User: The target is a DksA/TraR C4-type zinc finger domain-containing protein from the Bacteroidota/Chlorobiota group, with this sequence: MTSKEKAQLISILNSKIVSVKVDIEELQELIKPIPLDASIGRISRMDAINNRTINESSLREKKKILQRLEKALERSGDKDFGNCQKCGNEIPFGRLEYMPHVTRCVDCVG

The starting design, a 75-residue minibinder, is: SPAEIAAAEATLRRMGPRMERLPEVAFPGGDGDEEENEKDLSPAARRRRELRRQAIEYMREFDAVARRLERLKAQ

Predicted starting complex, target first:
């Protein structure tokens, strides 16, 4: 991997981390306790409960993504960054542009 | 050729958003949440294994185009 490609991936990682952190903050606001609202009927409260459950699942998923991105950013200082951790072969730069957190080539994931 | 490079880049742009939406099991090197478990025959486990196979095939196609692009740019 060239120095230019590494710099591009670090920039991508930082950008994705910022974006995911914003998503997490937004989801955290949506799952705060639901205030009582006597002006809204039972159907509206049921909709709020259902939306909270969906948002809690999304939050867990986003936190996992963030953890993977942060691990990849830590590894970006290693000489073998961008190489498959199982076989050592290079992961294509185009793959890392979209999935910068992966640590295995396609032949080792299966 | 510049036309071949542009075509490969366009293909990666078309495929990239789907790569980002692949299920968590499609990134086993990152978190490896589930190992290969062919002993689990539940419908949910069968669906997860099928999704993983489909995701790996999609990733394999994507990576082939990405490697071709690297070769074209090295010329």
């Amino acid at each position: 991997m060239t120095s230019k490609e590494k710099a591009q991936l670090i920039s991508i990682l930082n950008s994705k981390i910022v974006s995911v952190k914003v998503d997490i903050e937004e989801l955290q606001e949506l799952i705060k306790p639901i205030p009582l609202d006597a002006s809204i009927g039972r159907i509206s409260r049921m909709d709020a409960i259902n939306n909270r459950t969906i948002n809690e699942s999304s939050l867990r998923e986003k936190k996992k993504i963030l953890q993977r991105l942060e691990k990849a950013l830590e590894r970006s200082g290693d000489k073998d960054f961008g190489n498959c951790q199982k076989c050592g072969n290079e992961i294509p730069f185009g793959r890392l542009e979209y999935m910068p957190h992966v640590t295995r080539c396609v032949d080792c994931v299966g | 050729s510049p036309a071949e490079i542009a075509a490969a880049e366009a293909t990666l742009r078309r495929m990239g958003p789907r790569m980002e939406r692949l299920p968590e099991v499609a990134f086993p090197g990152g978190d490896g949440d589930e190992e290969e478990n062919e002993k689990d025959l539940s419908p949910a486990a069968r669906r997860r294994r099928e999704l993983r196979r489909q995701a790996i095939e999609y990733m394999r196609e994507f990576d082939a185009v990405a490697r071709r692009l690297e070769r074209l740019k090295a010329q």

How does it sit?

Expert: All structures and binding effects here are computed predictions, with no experimental measurements behind them. The binder uses two helices and the loop between them. On its first helix, Met19 rests on target Met99 and Glu20 pairs with target Lys16. Its Glu24, Asp31 and Asp33 form salt bridges with target Arg68. Its second helix runs across target Pro92, Gly94, Arg95, Tyr98, Val106 and Val109. Each candidate is compared with the template, the best design so far.

User: What does Ile56Met + Ala66Leu do? These second-helix residues touch target Val109 and Pro92, respectively.

Expert: Predicted binding is far weaker, and no reliable pose emerges. Leucine may be too bulky beside target Pro92, but the two edits cannot be separated.

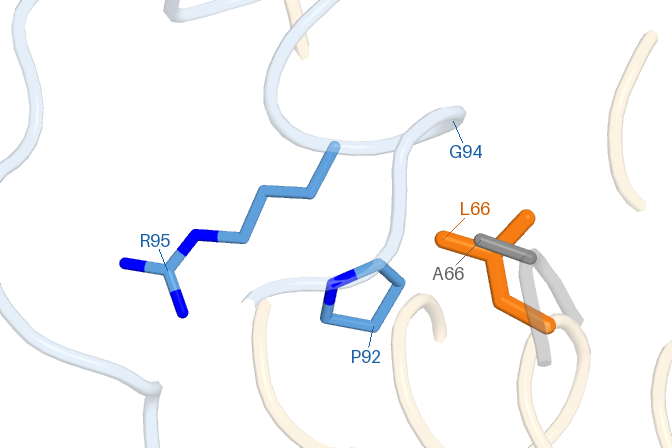
Ala66Leu near target Pro92, Gly94 and Arg95, with the old side chain gray, the new one orange and target residues blue. These views use one predicted model apiece and draw its polar contacts as dashes; only those that persist from model to model count as bonds in the text.

User: And Leu41Asn, at a loop position with no stable target contact?

Expert: Predicted binding is essentially unchanged. Asn41 also stays clear of the target, and the starting design remains the template.

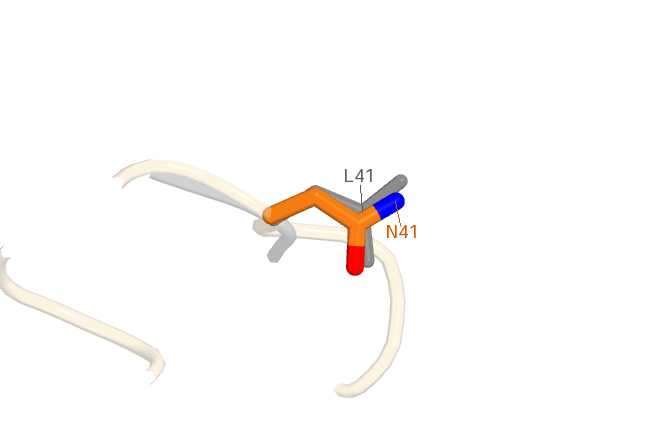
Leu41Asn, with the old binder laid onto the new pose.

User: What about Gly32Glu + Glu36Pro? Neither loop residue holds on to the target.

Expert: This candidate is expected to be a stronger binder and becomes the template. Glu32 forms a salt bridge with target Arg104, while Pro36 makes no lasting contact. The charge pair may help, and proline may stiffen the loop, but neither effect is isolated.

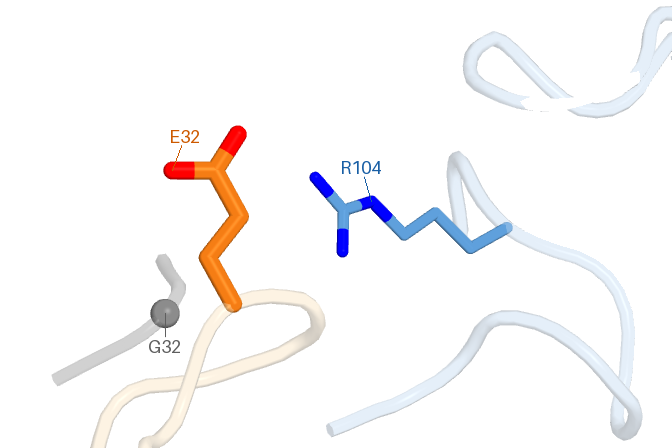
Gly32Glu beside target Arg104.

User: How does Arg13Met + Asp63Phe fare? Arg13, on the first helix, grazes target Tyr98. Asp63, on the second, touches target Pro92 and pairs with target Arg95.

Expert: It is a much poorer predicted binder, with no dependable pose. Losing the salt bridge is a plausible cause, though Met13 could contribute.

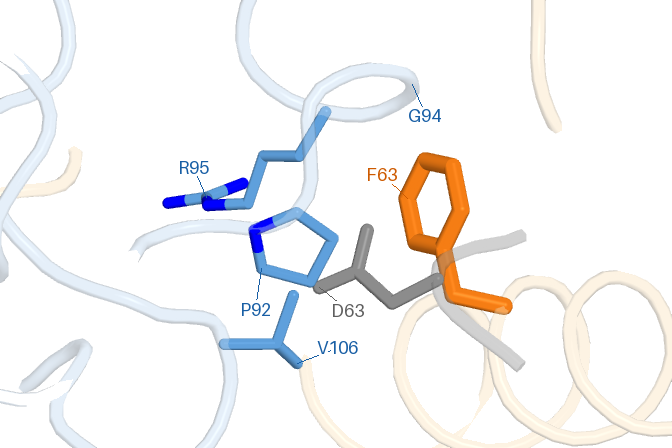
Asp63Phe among target Pro92, Gly94, Arg95 and Val106.

User: And Asp31Phe + Arg67Lys? Loop residue Asp31 now hydrogen-bonds to target Thr103, Arg104 and Gly110, and second-helix Arg67 lies on target Pro92.

Expert: The pair is predicted to weaken binding. Lys67 keeps its contact. Phe31 retains the backbone bond to target Gly110 and meets target Met99, Val102 and Val109, but that packing may not repay the lost hydrogen bonds.

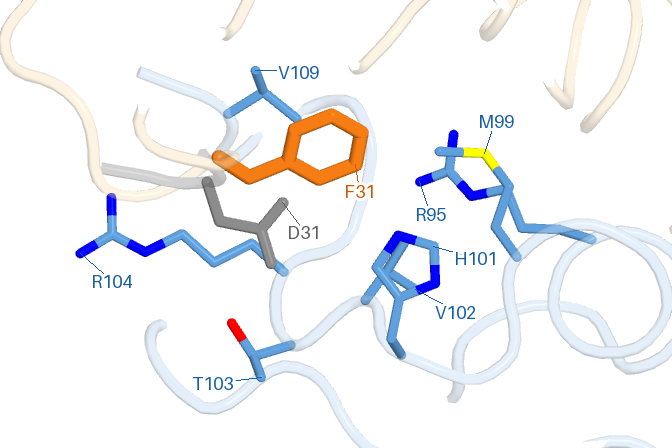
Asp31Phe near target Met99, Val102, Thr103, Arg104 and Val109.

User: What happens with Glu24Gln + Glu32Gly? Glu24 engages target Arg68 and His101, and Glu32 pairs with target Arg104.

Expert: Predicted binding hardly moves. Gln24 rests on target Ile65, and Gly32 only brushes target Arg104. Neither salt bridge seems essential, unless the edits offset each other.

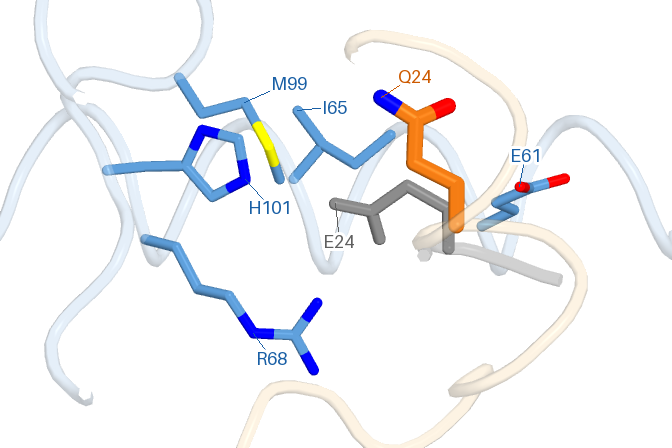
Glu24Gln near target Ile65, Arg68 and His101.

User: What does Leu41Asn do on this template, where Leu41 still lacks a target partner?

Expert: Predicted binding stays about the same. The pose shifts and binder Glu24 trades target Arg68 for target Lys62, but Asn41 itself gains no contact. The template stands.

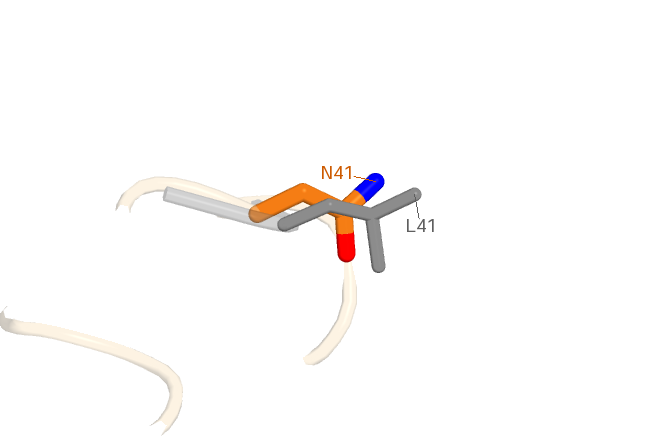
Leu41Asn, with the earlier binder overlaid on the new pose.

User: And Arg13Lys, where the arginine just reaches target Tyr98?

Expert: The candidate is a comparable predicted binder. Lysine keeps both the charge and the glancing contact, which probably explains why.

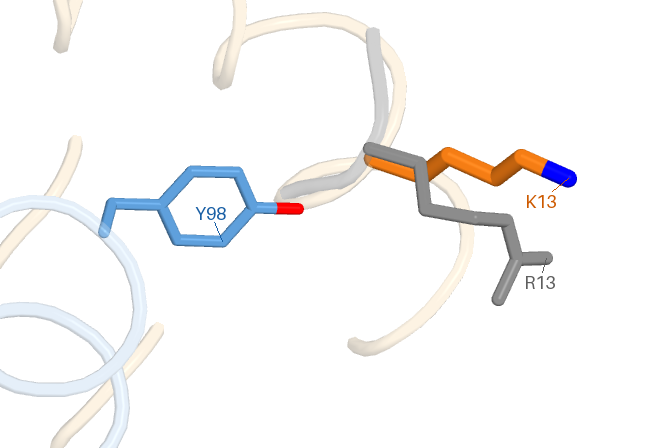
Arg13Lys beside target Tyr98.

User: What about Arg13Val + Ala66Val? Arg13 skims target Tyr98, and Ala66 now sits against target Gly94.

Expert: Predicted binding is weaker. Val13 loses touch with the target, while Val66 contacts target Pro92 and Gly94. Valine suits helices poorly and may crowd position 66, though either edit could be responsible.

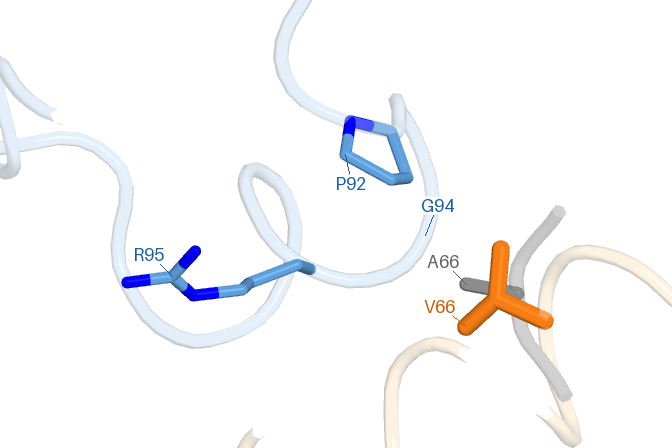
Ala66Val against target Pro92, Gly94 and Arg95.

User: How about Phe27Leu + Gly29Gln in the loop? Phe27 lies on target Val109 and Gly110, and Gly29 grazes target Arg68.

Expert: The predicted effect on binding is about neutral, so the template stays. Neither new residue holds a contact. The pose shifts, and binder Arg52 and Ile56 engage target Val109, perhaps compensating.

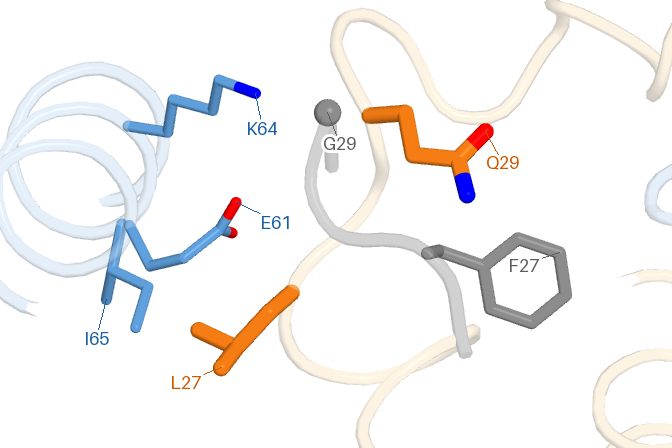
Phe27Leu + Gly29Gln near target Glu61, Lys64 and Ile65, with the old binder laid onto the new pose.

User: And Phe27Lys, replacing that same ring on target Val109 and Gly110?

Expert: This one is expected to be a weaker binder. Lys27 finds no stable partner, and binder Pro23 leaves target Met99. Since leucine was tolerated without contact, hydrophobic character may matter here for shaping the loop.

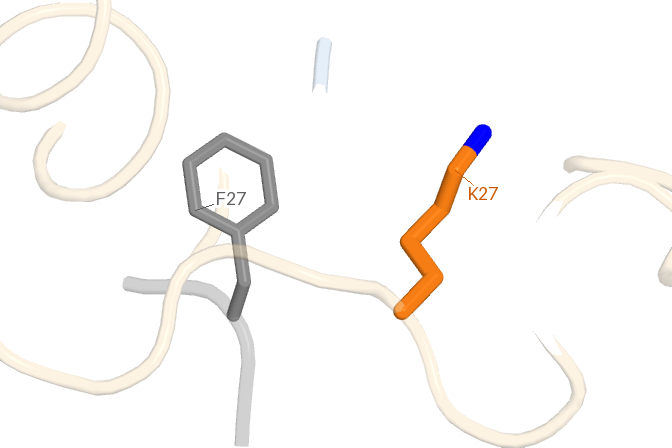
Phe27Lys, with the old binder superimposed on the new pose.

User: What does Asp63Met do alone? The aspartate touches target Pro92 and bridges to target Arg95.

Expert: It is predicted to weaken binding greatly, leaving no credible pose. This isolates position 63 and suggests that a larger nonpolar side chain cannot replace the short acid.

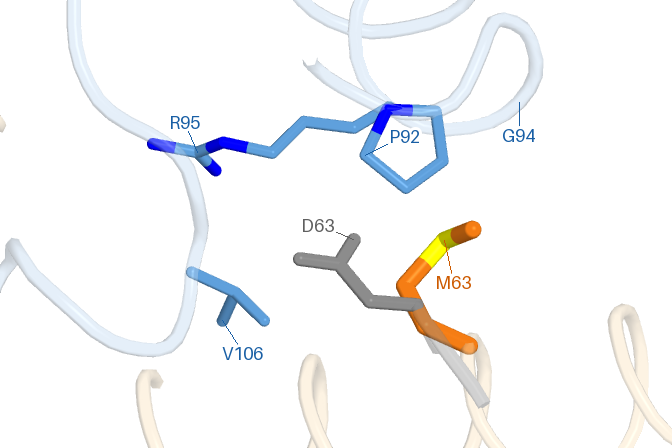
Asp63Met near target Pro92, Gly94, Arg95 and Val106.

User: And Pro23Ser, where the first helix meets target Met99?

Expert: Predicted binding is stronger, making this the template. Ser23 keeps that contact, binder Glu20 joins it, and binder Pro17 reaches target Tyr98. Removing proline may let the helix settle more comfortably, even though binder Glu24 loses its polar contacts.

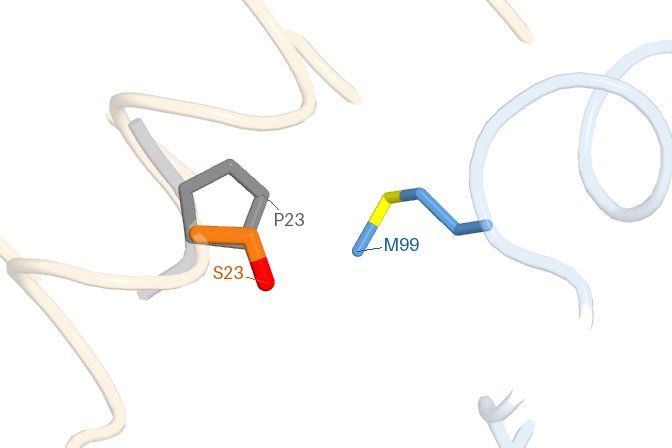
Pro23Ser against target Met99.

User: What about Leu41Asn with Ser23 in place? Leu41 still has no lasting target contact.

Expert: Here it gives a better predicted binder and is carried forward. Asn41 remains unengaged, but binder Met19 and Glu20 gain target Tyr98, and binder Pro28 meets target Glu61. Any benefit seems indirect and, given the earlier neutral results, may depend on the template.

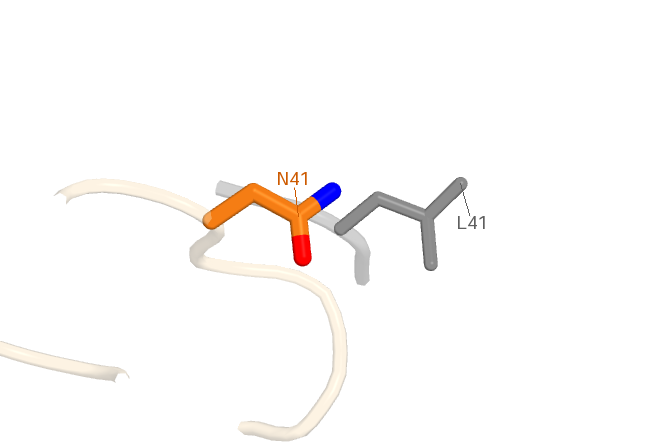
Close-up of Leu41Asn.

User: How does Glu32Asp + Asp63Gly fare? Both acids now pair with target Arg95. Glu32 also touches target Val102, Val109 and Gly110, and Asp63 touches target Pro92.

Expert: Predicted binding is much weaker. The pose moves, Asp32 lies against target Arg104, and Gly63 loses its hold. Giving up both salt bridges probably hurts, and glycine may also loosen the helix.

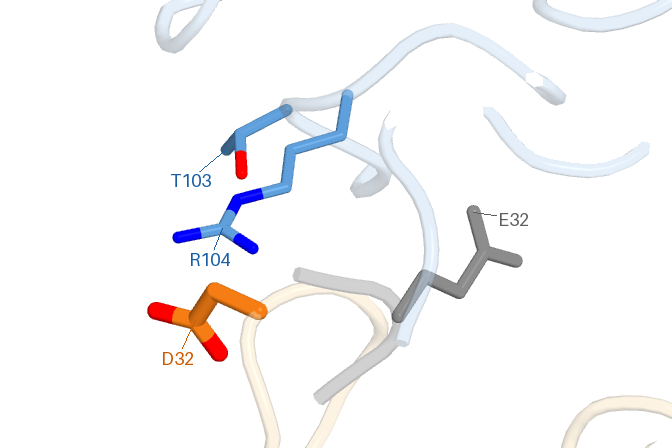
Glu32Asp near target Thr103 and Arg104, with the old binder laid onto the new pose.

User: And Pro36Asp? This loop proline only brushes target Gly110.

Expert: The edit is predicted to weaken binding. Asp36 makes no stable contact, and binder Met19 and Glu20 leave target Tyr98. Proline may be helping by restraining the loop.

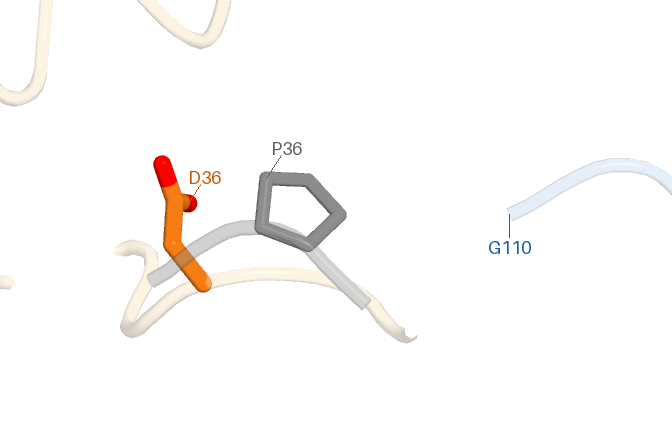
Pro36Asp near target Gly110.

User: What about Ile56Lys, where the isoleucine rests on target Val109?

Expert: Predicted binding is much the same, and the template is kept. Lys56 still lies on target Val109 and adds a hydrogen bond to its backbone. Its long carbon chain apparently stands in for isoleucine.

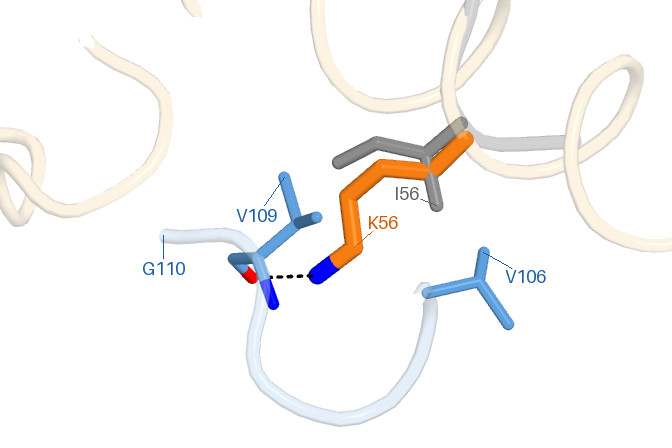
Ile56Lys near target Val106, Val109 and Gly110.

User: And Gly30Asp? The backbone of this loop glycine hydrogen-bonds to target Arg68.

Expert: The candidate is a poorer predicted binder. Despite its opposite charge, Asp30 scarcely reaches target Arg68, and binder Asp33 loses its salt bridge there. The loop may need a backbone shape that glycine adopts more easily.

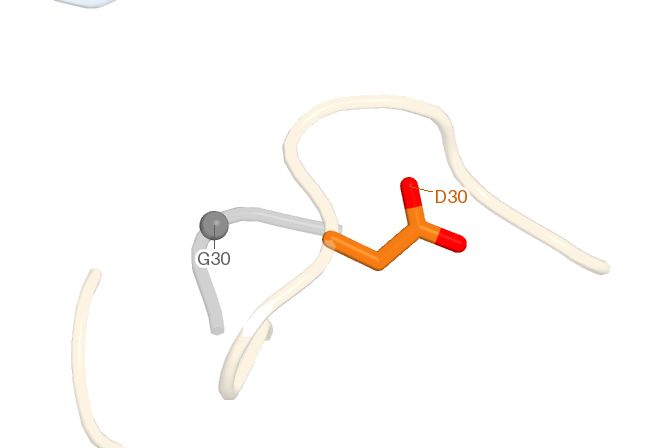
Gly30Asp, with the old binder overlaid on the new pose.

User: What does Gly29Glu + Arg52His do? Gly29 now bonds to target Arg68 through its backbone, and second-helix Arg52 grazes target Gly110.

Expert: It is expected to be a weaker binder. Glu29 pairs with target Lys64 instead, His52 has no steady partner, and binder Pro28 and Glu32 lose some packing. The new bridge may disturb the loop, though His52 could share the blame.

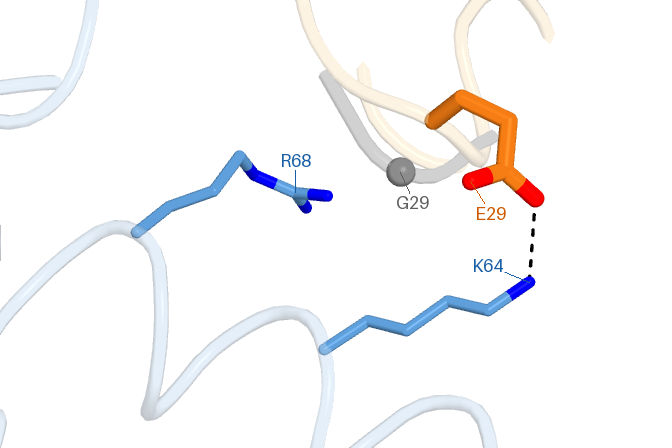
Gly29Glu near target Lys64 and Arg68.

User: Which design is best overall?

Expert: The template carrying Pro23Ser + Gly32Glu + Glu36Pro + Leu41Asn. Its modelled interface is confident, and its predicted binding is far stronger than the starting design's. Its sequence is: SPAEIAAAEATLRRMGPRMERLSEVAFPGGDEDEEPNEKDNSPAARRRRELRRQAIEYMREFDAVARRLERLKAQ

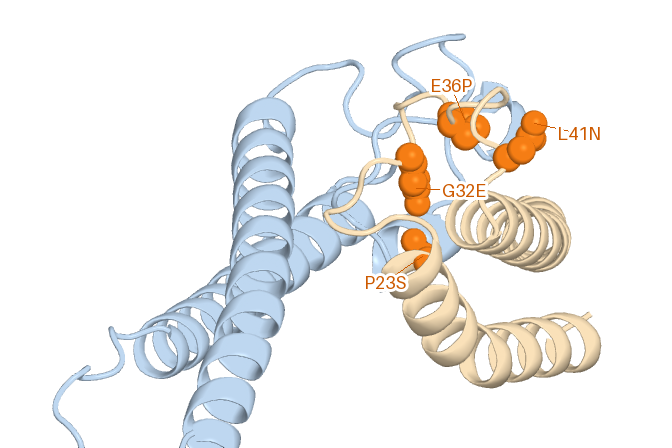
The final complex, with the target pale blue, the binder pale orange and side chains that differ from the start as orange spheres.

User: So what does this target want from a binder?

Expert: The predictions most clearly favor aspartate at binder position 63, paired with target Arg95. Every candidate replacing it has far weaker predicted binding. Around it, binder Met19, Met59 and Phe62 supply hydrophobic packing on the patch formed by target Gly94, Arg95, Tyr98 and Met99. A small residue seems to suit binder position 66, beside target Pro92, and serine is preferred to proline at 23. Binder position 56 accepts isoleucine or lysine against target Val109.

In the binder's loop, the predictions favor a hydrophobic residue at 27, glycines at 29 and 30 offering their backbones to target Arg68, and acids at 32 and 33 facing target Arg95 and Arg68. Proline at 36 and, less surely, asparagine at 41 appear to help indirectly. They argue against lysine at 27, aspartate at 30 or 36, and adding charge pairs or bulk at the expense of the loop's backbone hydrogen bonds.